Side-chain changes in an antibody Fv designed against a carrier domain-containing protein

The starting design is an antibody Fv that sits against a helix and the following loop of a carrier domain-containing protein from Alphaproteobacteria. All structures and binding effects described here come from computation, not measurement. Residues are numbered sequentially along each chain.

Target: MDRAEVDTRIRTIIEPFNKKGVEITDATTFQNDLEFDSLTVMDFVAEIEDEFDIIISMNQQAEIENYGQLVDAVTKMASD

Starting design: VH: EVQLQESGPSLVKPSQTLSLTCSVTGDPSKIRAKSWIRKFPGNKLEYMGYIIKKGKTDYHPSLKSRISITRDTSKNQHYLQLSSVTTEDTATYYCANRRFIYWGEGTLVTVSA VL: DIVLTQSPATLSVTPGDSVSLSCRASQSIDILLHWYQQKSHESPRLLIKYALVLMSGIPSRFSGSGSGTDFTLSINSVETEDFGMYFCQQAAEEIFTFGGGTKLEIK

Predicted starting complex, target first:
Amino acid sequence: MDRAEVDTRIRTIIEPFNKKGVEITDATTFQNDLEFDSLTVMDFVAEIEDEFDIIISMNQQAEIENYGQLVDAVTKMASD
Amino acid sequence: EVQLQESGPSLVKPSQTLSLTCSVTGDPSKIRAKSWIRKFPGNKLEYMGYIIKKGKTDYHPSLKSRISITRDTSKNQHYLQLSSVTTEDTATYYCANRRFIYWGEGTLVTVSA
Amino acid sequence: DIVLTQSPATLSVTPGDSVSLSCRASQSIDILLHWYQQKSHESPRLLIKYALVLMSGIPSRFSGSGSGTDFTLSINSVETEDFGMYFCQQAAEEIFTFGGGTKLEIK
């Protein structure tokens, strides 16, 4: 699964969470730009795990601060 | 509109291997049944284990020596094998996605001579 | 292994009563607790995720609270369709565990 396909699927998933309609670019941060609280992050990550059939550990979640990092991480985990 | 369906024998003899199939129909891209749960007589639920895309499995410690969860992604199917069964393995078996949002209907398996 | 203890085992109430169901974890699980309802001859149904998030389509009379080790499922003004089994489930470890359940029955 290439990065472009991953990006497209994640954009569909994030839409209901993006209450403020923030423009999503690779640099968009979850905490500051999207204003996700910890519950929203947990729920959003769970939707990603289910869509891509992957497990994102708590340590991996802590390393993911912006949208581009998420897409990169999911692309790697969903490959092979 | 997505459905999970368990299938397999409803009666298994002691010491044999219990084998079940979970099939996903409708829109399988929305439900990825990856785990097995069983409900004993008396309403106790036991999470048995899971499998993910990279083939990583993890199993309940009490079942570790007897359980195998496998998958065939081309058929949208997941499989449970539980070896050396006893009457204590009589239960309703469910397949579900890992987060339990989408459960199958369940299938009763009775272990009896 | 994280043990979840649900109490009471059985709760007999009249429709219209308000009730609280308890789930206690043997160690802190933060908010990584889910609540399920199971009626006779049905599969379990997720009511509340992450201790407090009400699932879409679940009546607003259901609510959840708690974090750490002590969790509560509350039903404000029980209706006849609410009778059945209620289970909590921890998601803090990769191998999940369930509480023993609370049976909500008509008095």
């Amino acid at each position: 699964m290439d990065r472009a396909e991953v990006d497209t699927r994640i954009r569909t998933i994030i839409e209901p969470f993006n209450k403020k309609g923030v423009e999503i670019t690779d640099a968009t941060t979850f905490q500051n730009d999207l204003e996700f609280d910890s519950l929203t992050v947990m729920d959003f990550v769970a939707e990603i795990e289910d869509e891509f059939d992957i497990i994102i550990s708590m340590n991996q979640q802590a390393e993911i601060e912006n949208y581009g990092q998420l897409v990169d991480a999911v692309t790697k985990m969903a490959s092979d | 509109e997505v459905q999970l369906q368990e299938s397999g024998p409803s009666l298994v003899k002691p010491s044999q291997t219990l084998s079940l199939t979970c099939s996903v129909t409708g829109d399988p891209s929305k439900i990825r049944a990856k785990s097995w749960i069983r409900k004993f007589p008396g309403n106790k639920l036991e999470y048995m284990g899971y499998i993910i895309k990279k083939g990583k499995t993890d199993y309940h410690p009490s079942l570790k020596s007897r359980i195998s969860i496998t998958r065939d992604t081309s058929k949208n199917q997941h499989y449970l094998q539980l070896s050396s069964v006893t009457t204590e393995d009589t239960a309703t078996y469910y397949c579900a996605n890992r987060r339990f949002i989408y459960w199958g209907e369940g299938t009763l398996v009775t272990v009896s001579a | 292994d994280i043990v979840l203890t649900q109490s009471p085992a059985t709760l007999s109430v009249t429709p219209g009563d308000s009730v609280s169901l308890s789930c206690r974890a043997s160690q802190s699980i933060d908010i990584l607790l889910h609540w399920y309802q199971q009626k006779s001859h049905e599969s379990p149904r997720l009511l509340i995720k992450y201790a407090l998030v009400l699932m879409s389509g679940i009546p607003s009379r259901f609510s959840g609270s708690g974090s750490g080790t002590d969790f509560t499922l509350s039903i404000n003004s029980v209706e006849t369709e609410d009778f059945g089994m209620y289970f909590c489930q921890q998601a803090a470890e990769e191998i999940f565990t369930f509480g023993g359940g609370t049976k909500l029955e008509i008095k």

Light-chain Ile31, Leu32, Tyr50 and Leu52 cover a hydrophobic patch formed by target Leu39 and Met42, while light-chain Lys49 forms a salt bridge with target Asp43. Further along the helix, heavy-chain Arg99 lies against target Ala46 and pairs with target Glu47. In the target's loop, Ile55 is surrounded by heavy-chain Tyr50, Ile52 and Arg98, and Asp53 meets heavy-chain Arg32 and Lys53.

(1) In the predictions, combining heavy-chain Ile52→Leu and Ile101→Thr with light-chain Val53→Gly appears to boost binding over the starting design. In CDR-H2, Leu52 keeps the hydrophobic contact with target Ile55 and also reaches target Asp53, perhaps because leucine branches further from the backbone. Heavy-chain residue 101 has no stable target contact in either form, and light-chain Gly53 only grazes target Leu39. The contributions cannot be separated, and all three changes enter the running best.

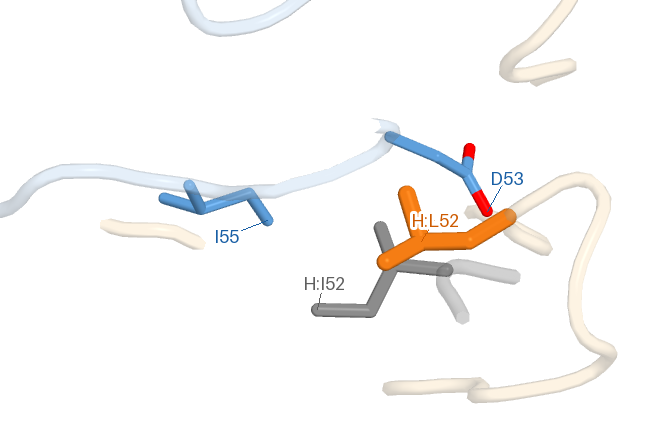
Heavy-chain Ile52→Leu beside target Asp53 and Ile55, with the old side chain gray, the new one orange and target residues blue. Throughout, dashed lines are the polar contacts of just the one model drawn; a bond that most other predictions lack is treated as absent in the text.

(2) Relative to the running best, heavy-chain Lys54→Tyr makes the predicted interaction with the target weaker. Lys54, in CDR-H2, hydrogen-bonds through its backbone to target Asp53, whereas tyrosine only brushes that residue. The ring may displace the backbone, and it also removes a positive charge beside an acidic residue. The change is dropped.

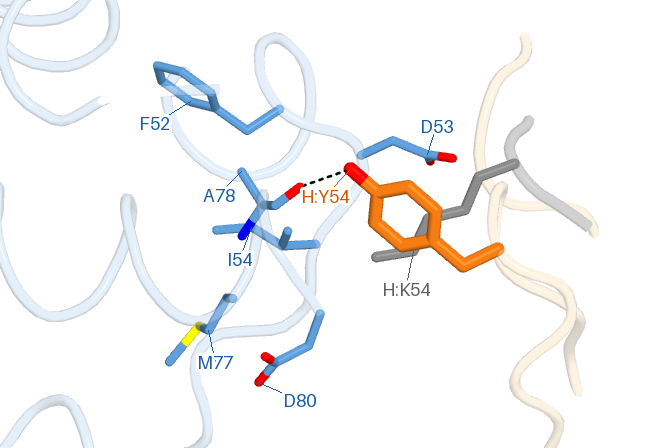
Heavy-chain Lys54→Tyr with target residues including Asp53, Ile54 and Met77.

(3) Computed affinity following heavy-chain Leu52→Val decreases from that of the running best. Valine still meets target Asp53 but loses target Ile55, and the backbone hydrogen bond from heavy-chain Lys54 also disappears. Valine is probably too short to span both loop residues, and leucine stays.

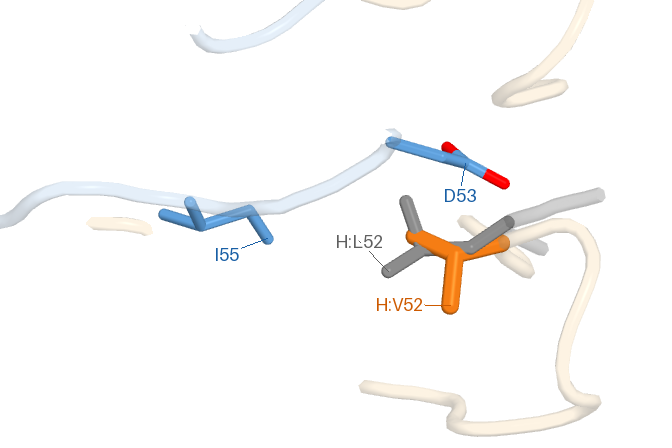
Heavy-chain Leu52→Val beside target Asp53 and Ile55.

(4) As modelled, heavy-chain Arg99→His with light-chain Asp30→Leu and Glu94→Pro appears to compromise binding. In CDR-H3, the salt bridge that Arg99 makes with target Asp50 in the running best becomes a hydrogen bond. Light-chain Leu30 settles against target Met58, which aspartate hardly reached, and light-chain Pro94 keeps the contact with target Ile55. The lost charge may outweigh the added hydrophobic contact, although this design isolates no single change. The combination is set aside.

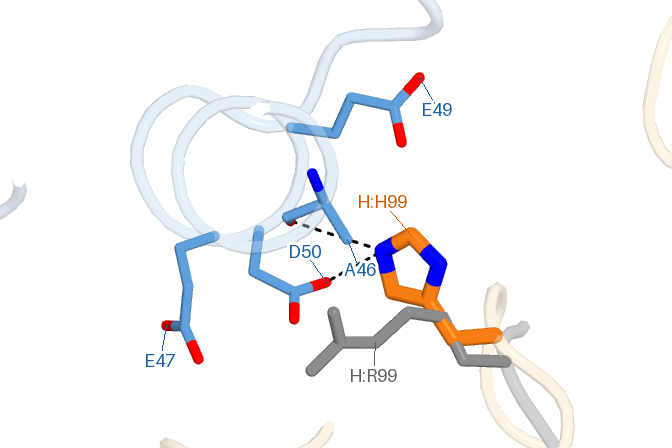
Heavy-chain Arg99→His with target Ala46, Glu47, Glu49 and Asp50.

(5) Heavy-chain Leu52→Met and Lys53→Tyr, together with light-chain Gly53→Tyr, make the modelled interaction weaker than that of the running best. Methionine adds target Ile54 to leucine's contacts, and heavy-chain Tyr53 preserves the backbone hydrogen bond to target Asp53. Light-chain Tyr53 only skims target Asp43, while light-chain Ile31 and Leu52 lose target Ser38 and Leu39, respectively. These losses, or removal of the lysine's charge, may offset the extra loop contact. None of the changes is kept.

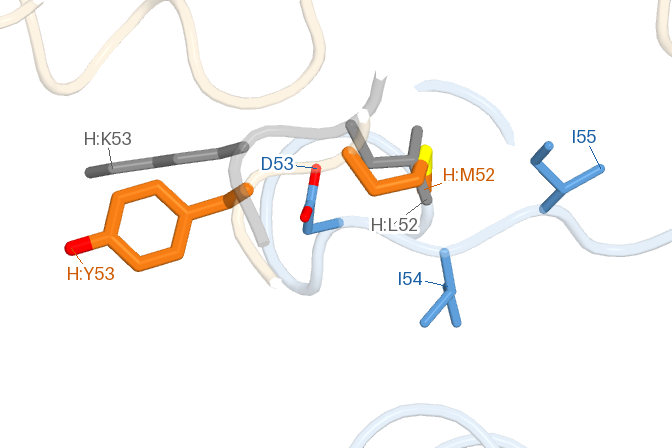
Heavy-chain Leu52→Met and Lys53→Tyr with target Asp53, Ile54 and Ile55.

(6) Predicted affinity following heavy-chain Ala33→Val and light-chain Ile31→Leu and Leu32→Gly falls below that of the running best. In CDR-L1, glycine removes the side chain that lay against target Met42 and Met58, and Leu31 retains only marginal contact with target Ser38 and Met42. Heavy-chain residue 33 remains peripheral. The Fv shifts and light-chain Tyr50 loses target Leu39, suggesting that CDR-L1 bulk helps seat the binder. The running best stands.

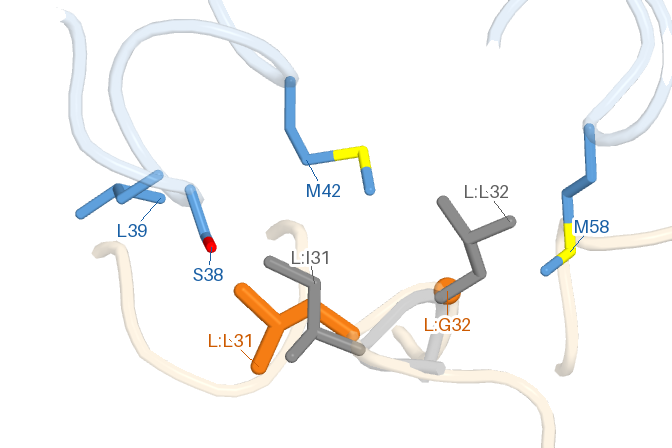
Light-chain Ile31→Leu and Leu32→Gly with target Ser38, Leu39, Met42 and Met58.

(7) In the calculations, the combination of light-chain Tyr50→Ile, Leu52→Ile and Glu94→Pro appears to compromise binding severely. Beforehand, Tyr50 and Leu52 of CDR-L2 both cover target Leu39, and the tyrosine also covers target Met42. The new design cannot be placed reliably on the target, so its contacts are unknown. Loss of the broad aromatic surface is a plausible but unproven cause, and the design is discarded.

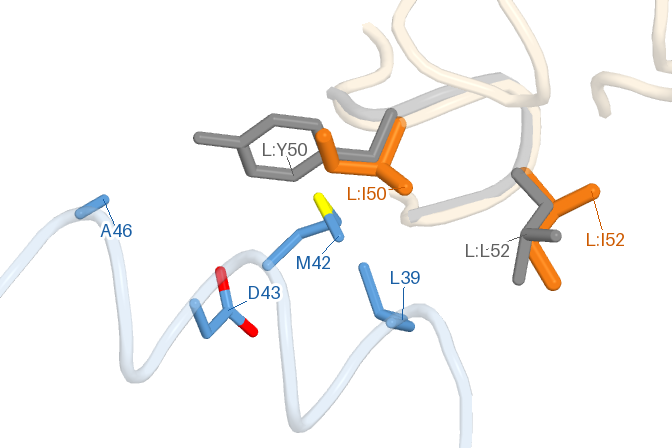
Light-chain Tyr50→Ile and Leu52→Ile, laid onto the earlier design's pose, with target Leu39, Met42, Asp43 and Ala46.

(8) Relative to the running best, heavy-chain Arg32→Tyr and Leu52→Val with light-chain Asp30→Trp make the computed interaction weaker. In CDR-H1, tyrosine rests on target Asp50 but gives up arginine's salt bridge with target Glu51. Valine again misses target Ile55, as in design 3. Tryptophan spreads across target Ser38, Met42 and Met58, apparently without compensating, and the changes are not retained.

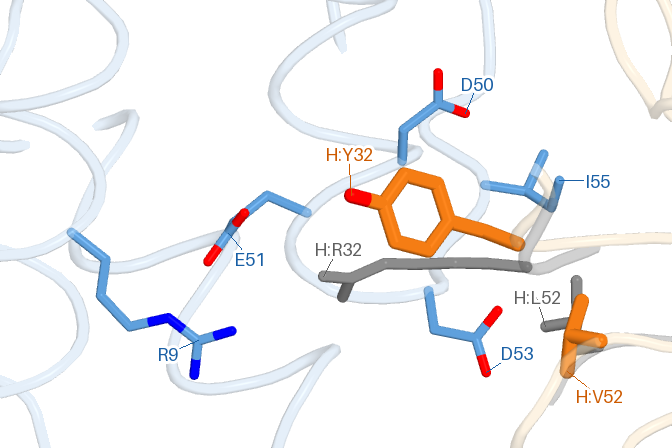
Heavy-chain Arg32→Tyr and Leu52→Val with target Arg9, Asp50, Glu51, Asp53 and Ile55.

(9) Expected affinity following heavy-chain Leu52→Tyr and Arg99→Asn and light-chain Ser28→Phe decreases sharply from that of the running best. No dependable pose emerges to explain this. Tyrosine may crowd the place where leucine fits against target Asp53 and Ile55, and neutral asparagine cannot reproduce the salt bridge to target Asp50. Light-chain Ser28 had only a glancing contact with target Met58. The design is dropped.

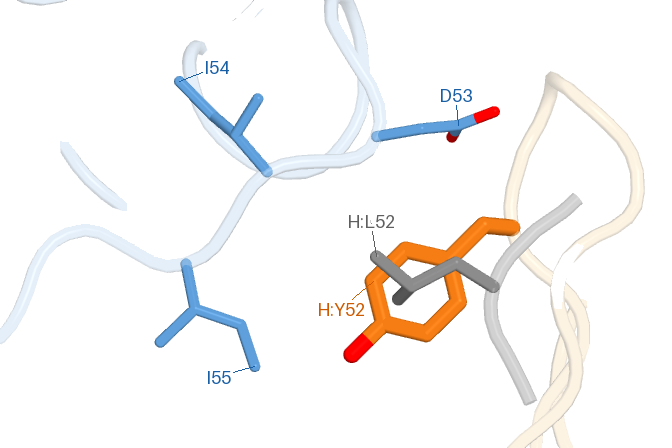
Heavy-chain Leu52→Tyr with target Asp53, Ile54 and Ile55.

(10) As modelled, the set of light-chain Asp30→Leu, Leu32→Phe and Glu94→Pro appears to boost binding. Leu30 replaces a charge with a nonpolar surface suited to target Met58. Phe32 keeps target Met42 and Met58 and extends to target Gln61, while Pro94 in CDR-L3 stays on target Ile55. Light-chain Ala92 gains a backbone-to-backbone hydrogen bond with target Met58, and heavy-chain Arg98 gains a salt bridge with target Asp50. Fuller burial of the methionines is a likely benefit, though no single change can be credited. All three are carried into the running best.

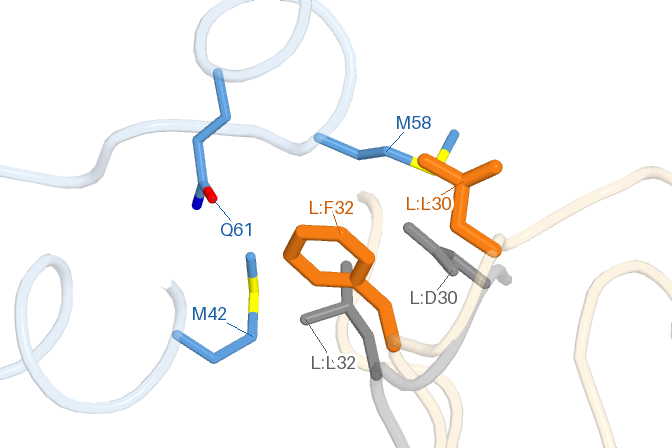
Light-chain Leu32→Phe and Asp30→Leu with target Met42, Met58 and Gln61.

(11) Against the running best, heavy-chain Tyr50→Phe and Arg99→Ala with light-chain Tyr50→Leu make the predicted interaction much weaker. Alanine cannot form the salt bridges Arg99 makes with target Glu47 and Asp50, and leucine removes the ring over target Leu39 and Met42. Phenylalanine deletes only a hydroxyl from the ring beside target Ile55. The resulting placement is too uncertain to show which loss matters, and none of the changes is kept.

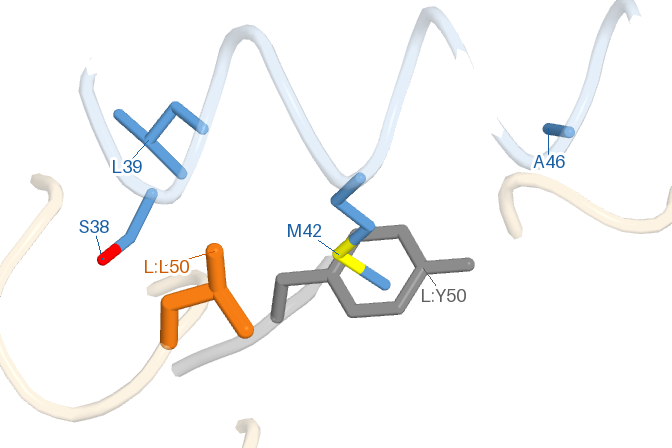
Light-chain Tyr50→Leu with target Ser38, Leu39, Met42 and Ala46.

(12) Computed affinity following heavy-chain Arg98→Tyr, with the running best as reference, decreases. This CDR-H3 arginine forms salt bridges with target Glu49 and Asp50, whereas tyrosine leans on target Ile55. A hydrophobic contact seems a poor exchange for charge pairing on this acidic stretch, and arginine stays.

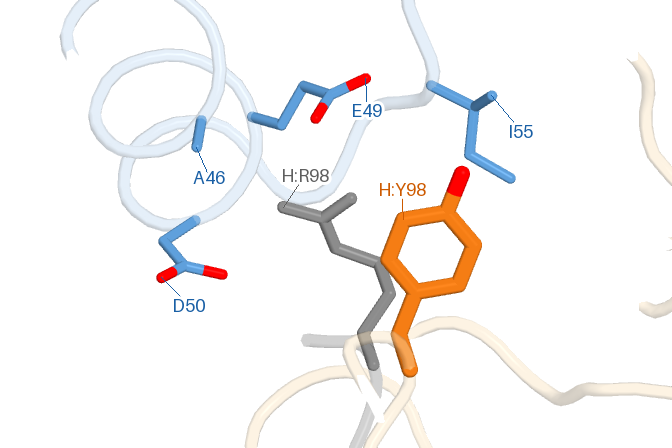
Heavy-chain Arg98→Tyr with target Ala46, Glu49, Asp50 and Ile55.

(13) In the predictions, combining light-chain Gly53→Gln, Glu93→Asp and Pro94→Ser appears to compromise binding greatly. Glutamine gains a hydrogen bond to target Asp43, but aspartate loses a faint contact with target Asn59, and serine scarcely reaches target Ile55, where proline sat. Light-chain Tyr50 also loses target Leu39, heavy-chain Arg98 loses its bridge to target Asp50, and heavy-chain Lys53 approaches the like charge of target Arg9. The cost may therefore be spread across the interface. The design is discarded.

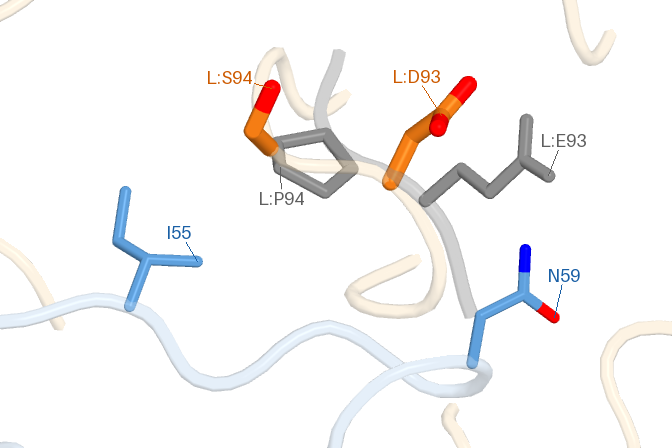
Light-chain Pro94→Ser and Glu93→Asp with target Ile55 and Asn59.

(14) Relative to the running best, heavy-chain Arg99→His alone makes the modelled interaction weaker. Histidine still lies against target Ala46 and hydrogen-bonds to target Asp50. It loses the salt bridges to target Glu47 and Asp50, along with the hydrogen bond to the backbone of target Ala46. A shorter, mostly neutral side chain seems less suited here, which may also help explain design 4. Arginine is retained.

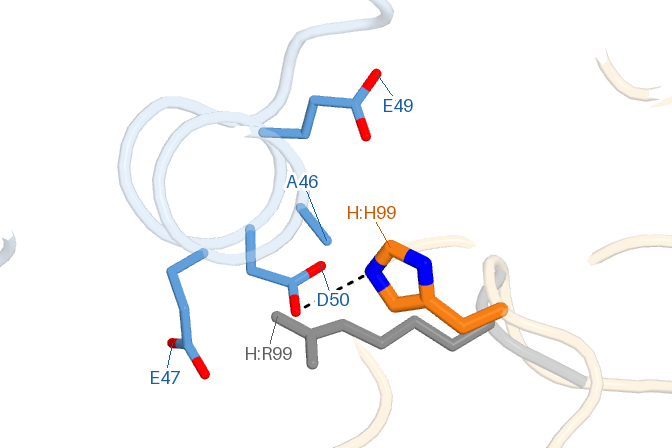
Heavy-chain Arg99→His beside target Ala46, Glu47, Glu49 and Asp50.

(15) Predicted affinity following heavy-chain Phe100→Leu increases greatly over that of the running best. Neither side chain at this CDR-H3 position makes a stable target contact. Nearby, heavy-chain Arg99 gains a salt bridge with target Glu49, while heavy-chain Arg98 loses one with target Asp50. These contacts do not explain so large a gain, though an effect on the shape of CDR-H3 is possible. This design becomes the running best.

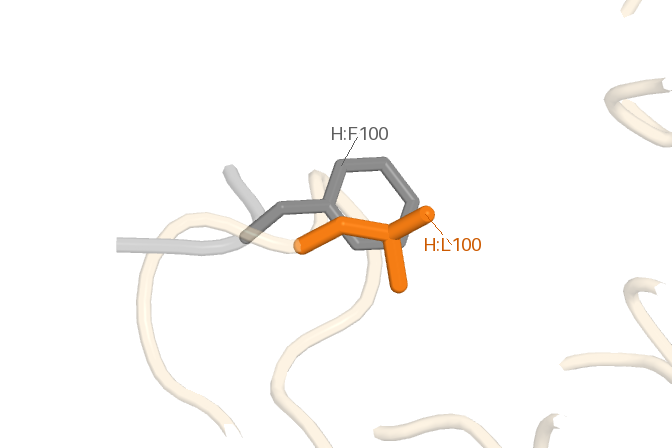
Heavy-chain Phe100→Leu, with no target residue near enough to be drawn.

(16) In the calculations, heavy-chain Arg32→Tyr appears to compromise binding severely. Arginine now rests against target Asp50, whereas tyrosine only grazes target Asp53. Tyrosine did reach target Asp50 in design 8, which also fared worse, so loss of positive charge near the acidic surface is an explanation consistent with both. The change is dropped.

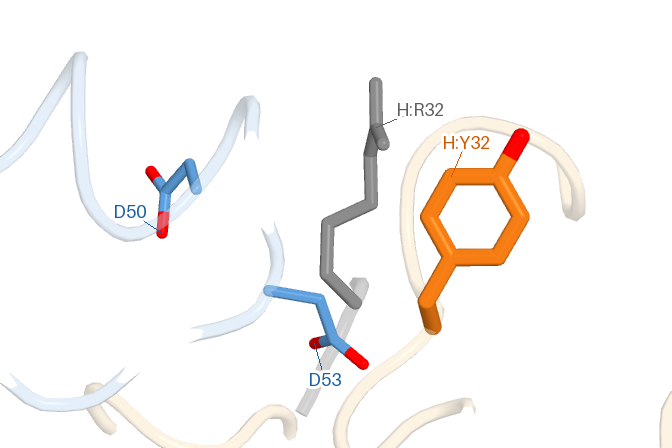
Heavy-chain Arg32→Tyr with target Asp50 and Asp53.

(17) Relative to the running best, light-chain Phe32→Arg makes the predicted interaction neither appreciably stronger nor weaker. Arginine keeps the contacts with target Met42 and Met58, presumably through its aliphatic stem, and hydrogen-bonds to target Gln61. Light-chain Ile31 gains target Met42, while light-chain Ala92 loses its backbone hydrogen bond to target Met58. The exchanges seem to balance, and phenylalanine stays.

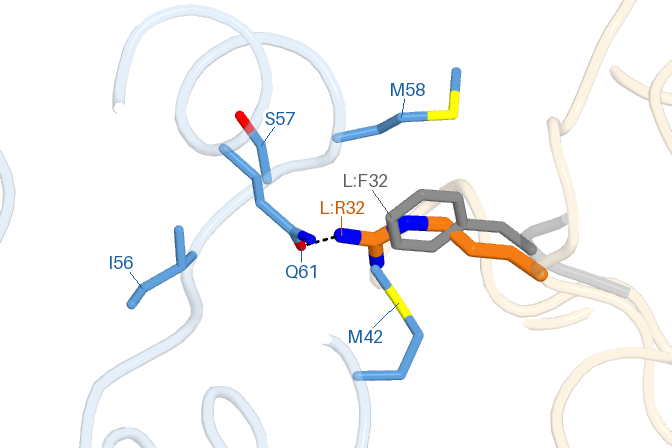
Light-chain Phe32→Arg with target residues including Met42, Met58 and Gln61.

The best overall is design 15, which is predicted to bind far better than the starting design and has a confidently modelled interface. It carries heavy-chain Ile52→Leu, Phe100→Leu and Ile101→Thr, and light-chain Asp30→Leu, Leu32→Phe, Val53→Gly and Glu94→Pro.

Final design: VH: EVQLQESGPSLVKPSQTLSLTCSVTGDPSKIRAKSWIRKFPGNKLEYMGYILKKGKTDYHPSLKSRISITRDTSKNQHYLQLSSVTTEDTATYYCANRRLTYWGEGTLVTVSA VL: DIVLTQSPATLSVTPGDSVSLSCRASQSILIFLHWYQQKSHESPRLLIKYALGLMSGIPSRFSGSGSGTDFTLSINSVETEDFGMYFCQQAAEPIFTFGGGTKLEIK

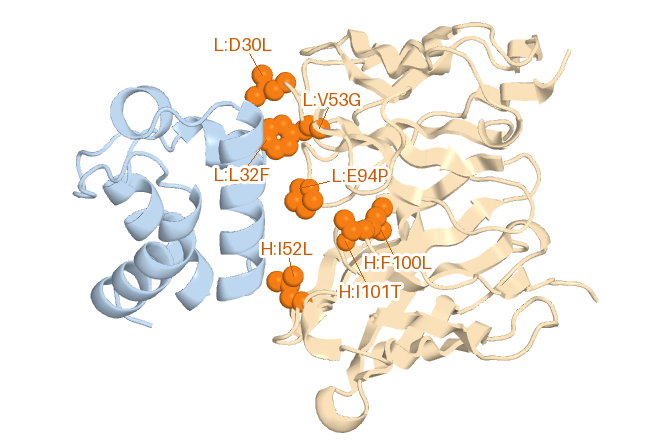
The final complex, with the target pale blue, the binder pale orange and side chains that differ from the start as orange spheres.

The predictions favor a binder that brings positive charge to the target's acidic stretch and nonpolar surface to the patches beside it. Heavy-chain positions 32, 98 and 99 favor arginine near target Glu49 and Asp50, and heavy-chain position 54 favors lysine over tyrosine beside target Asp53. In the best design, target Ile55 is enclosed by heavy-chain Tyr50, Leu52 and Arg98 and light-chain Pro94. Light-chain Leu30, Phe32, Tyr50 and Leu52 cover target Leu39, Met42 and Met58, with arginine serving about as well as that phenylalanine. Away from direct contact, leucine is strongly preferred to phenylalanine at heavy-chain position 100.

The predictions disfavor removing those heavy-chain charges or shortening heavy-chain Leu52 to valine. Less certainly, because the changes came in groups, they also disfavor losing the ring of light-chain Tyr50, placing glycine at light-chain position 32, or replacing light-chain Pro94 with serine.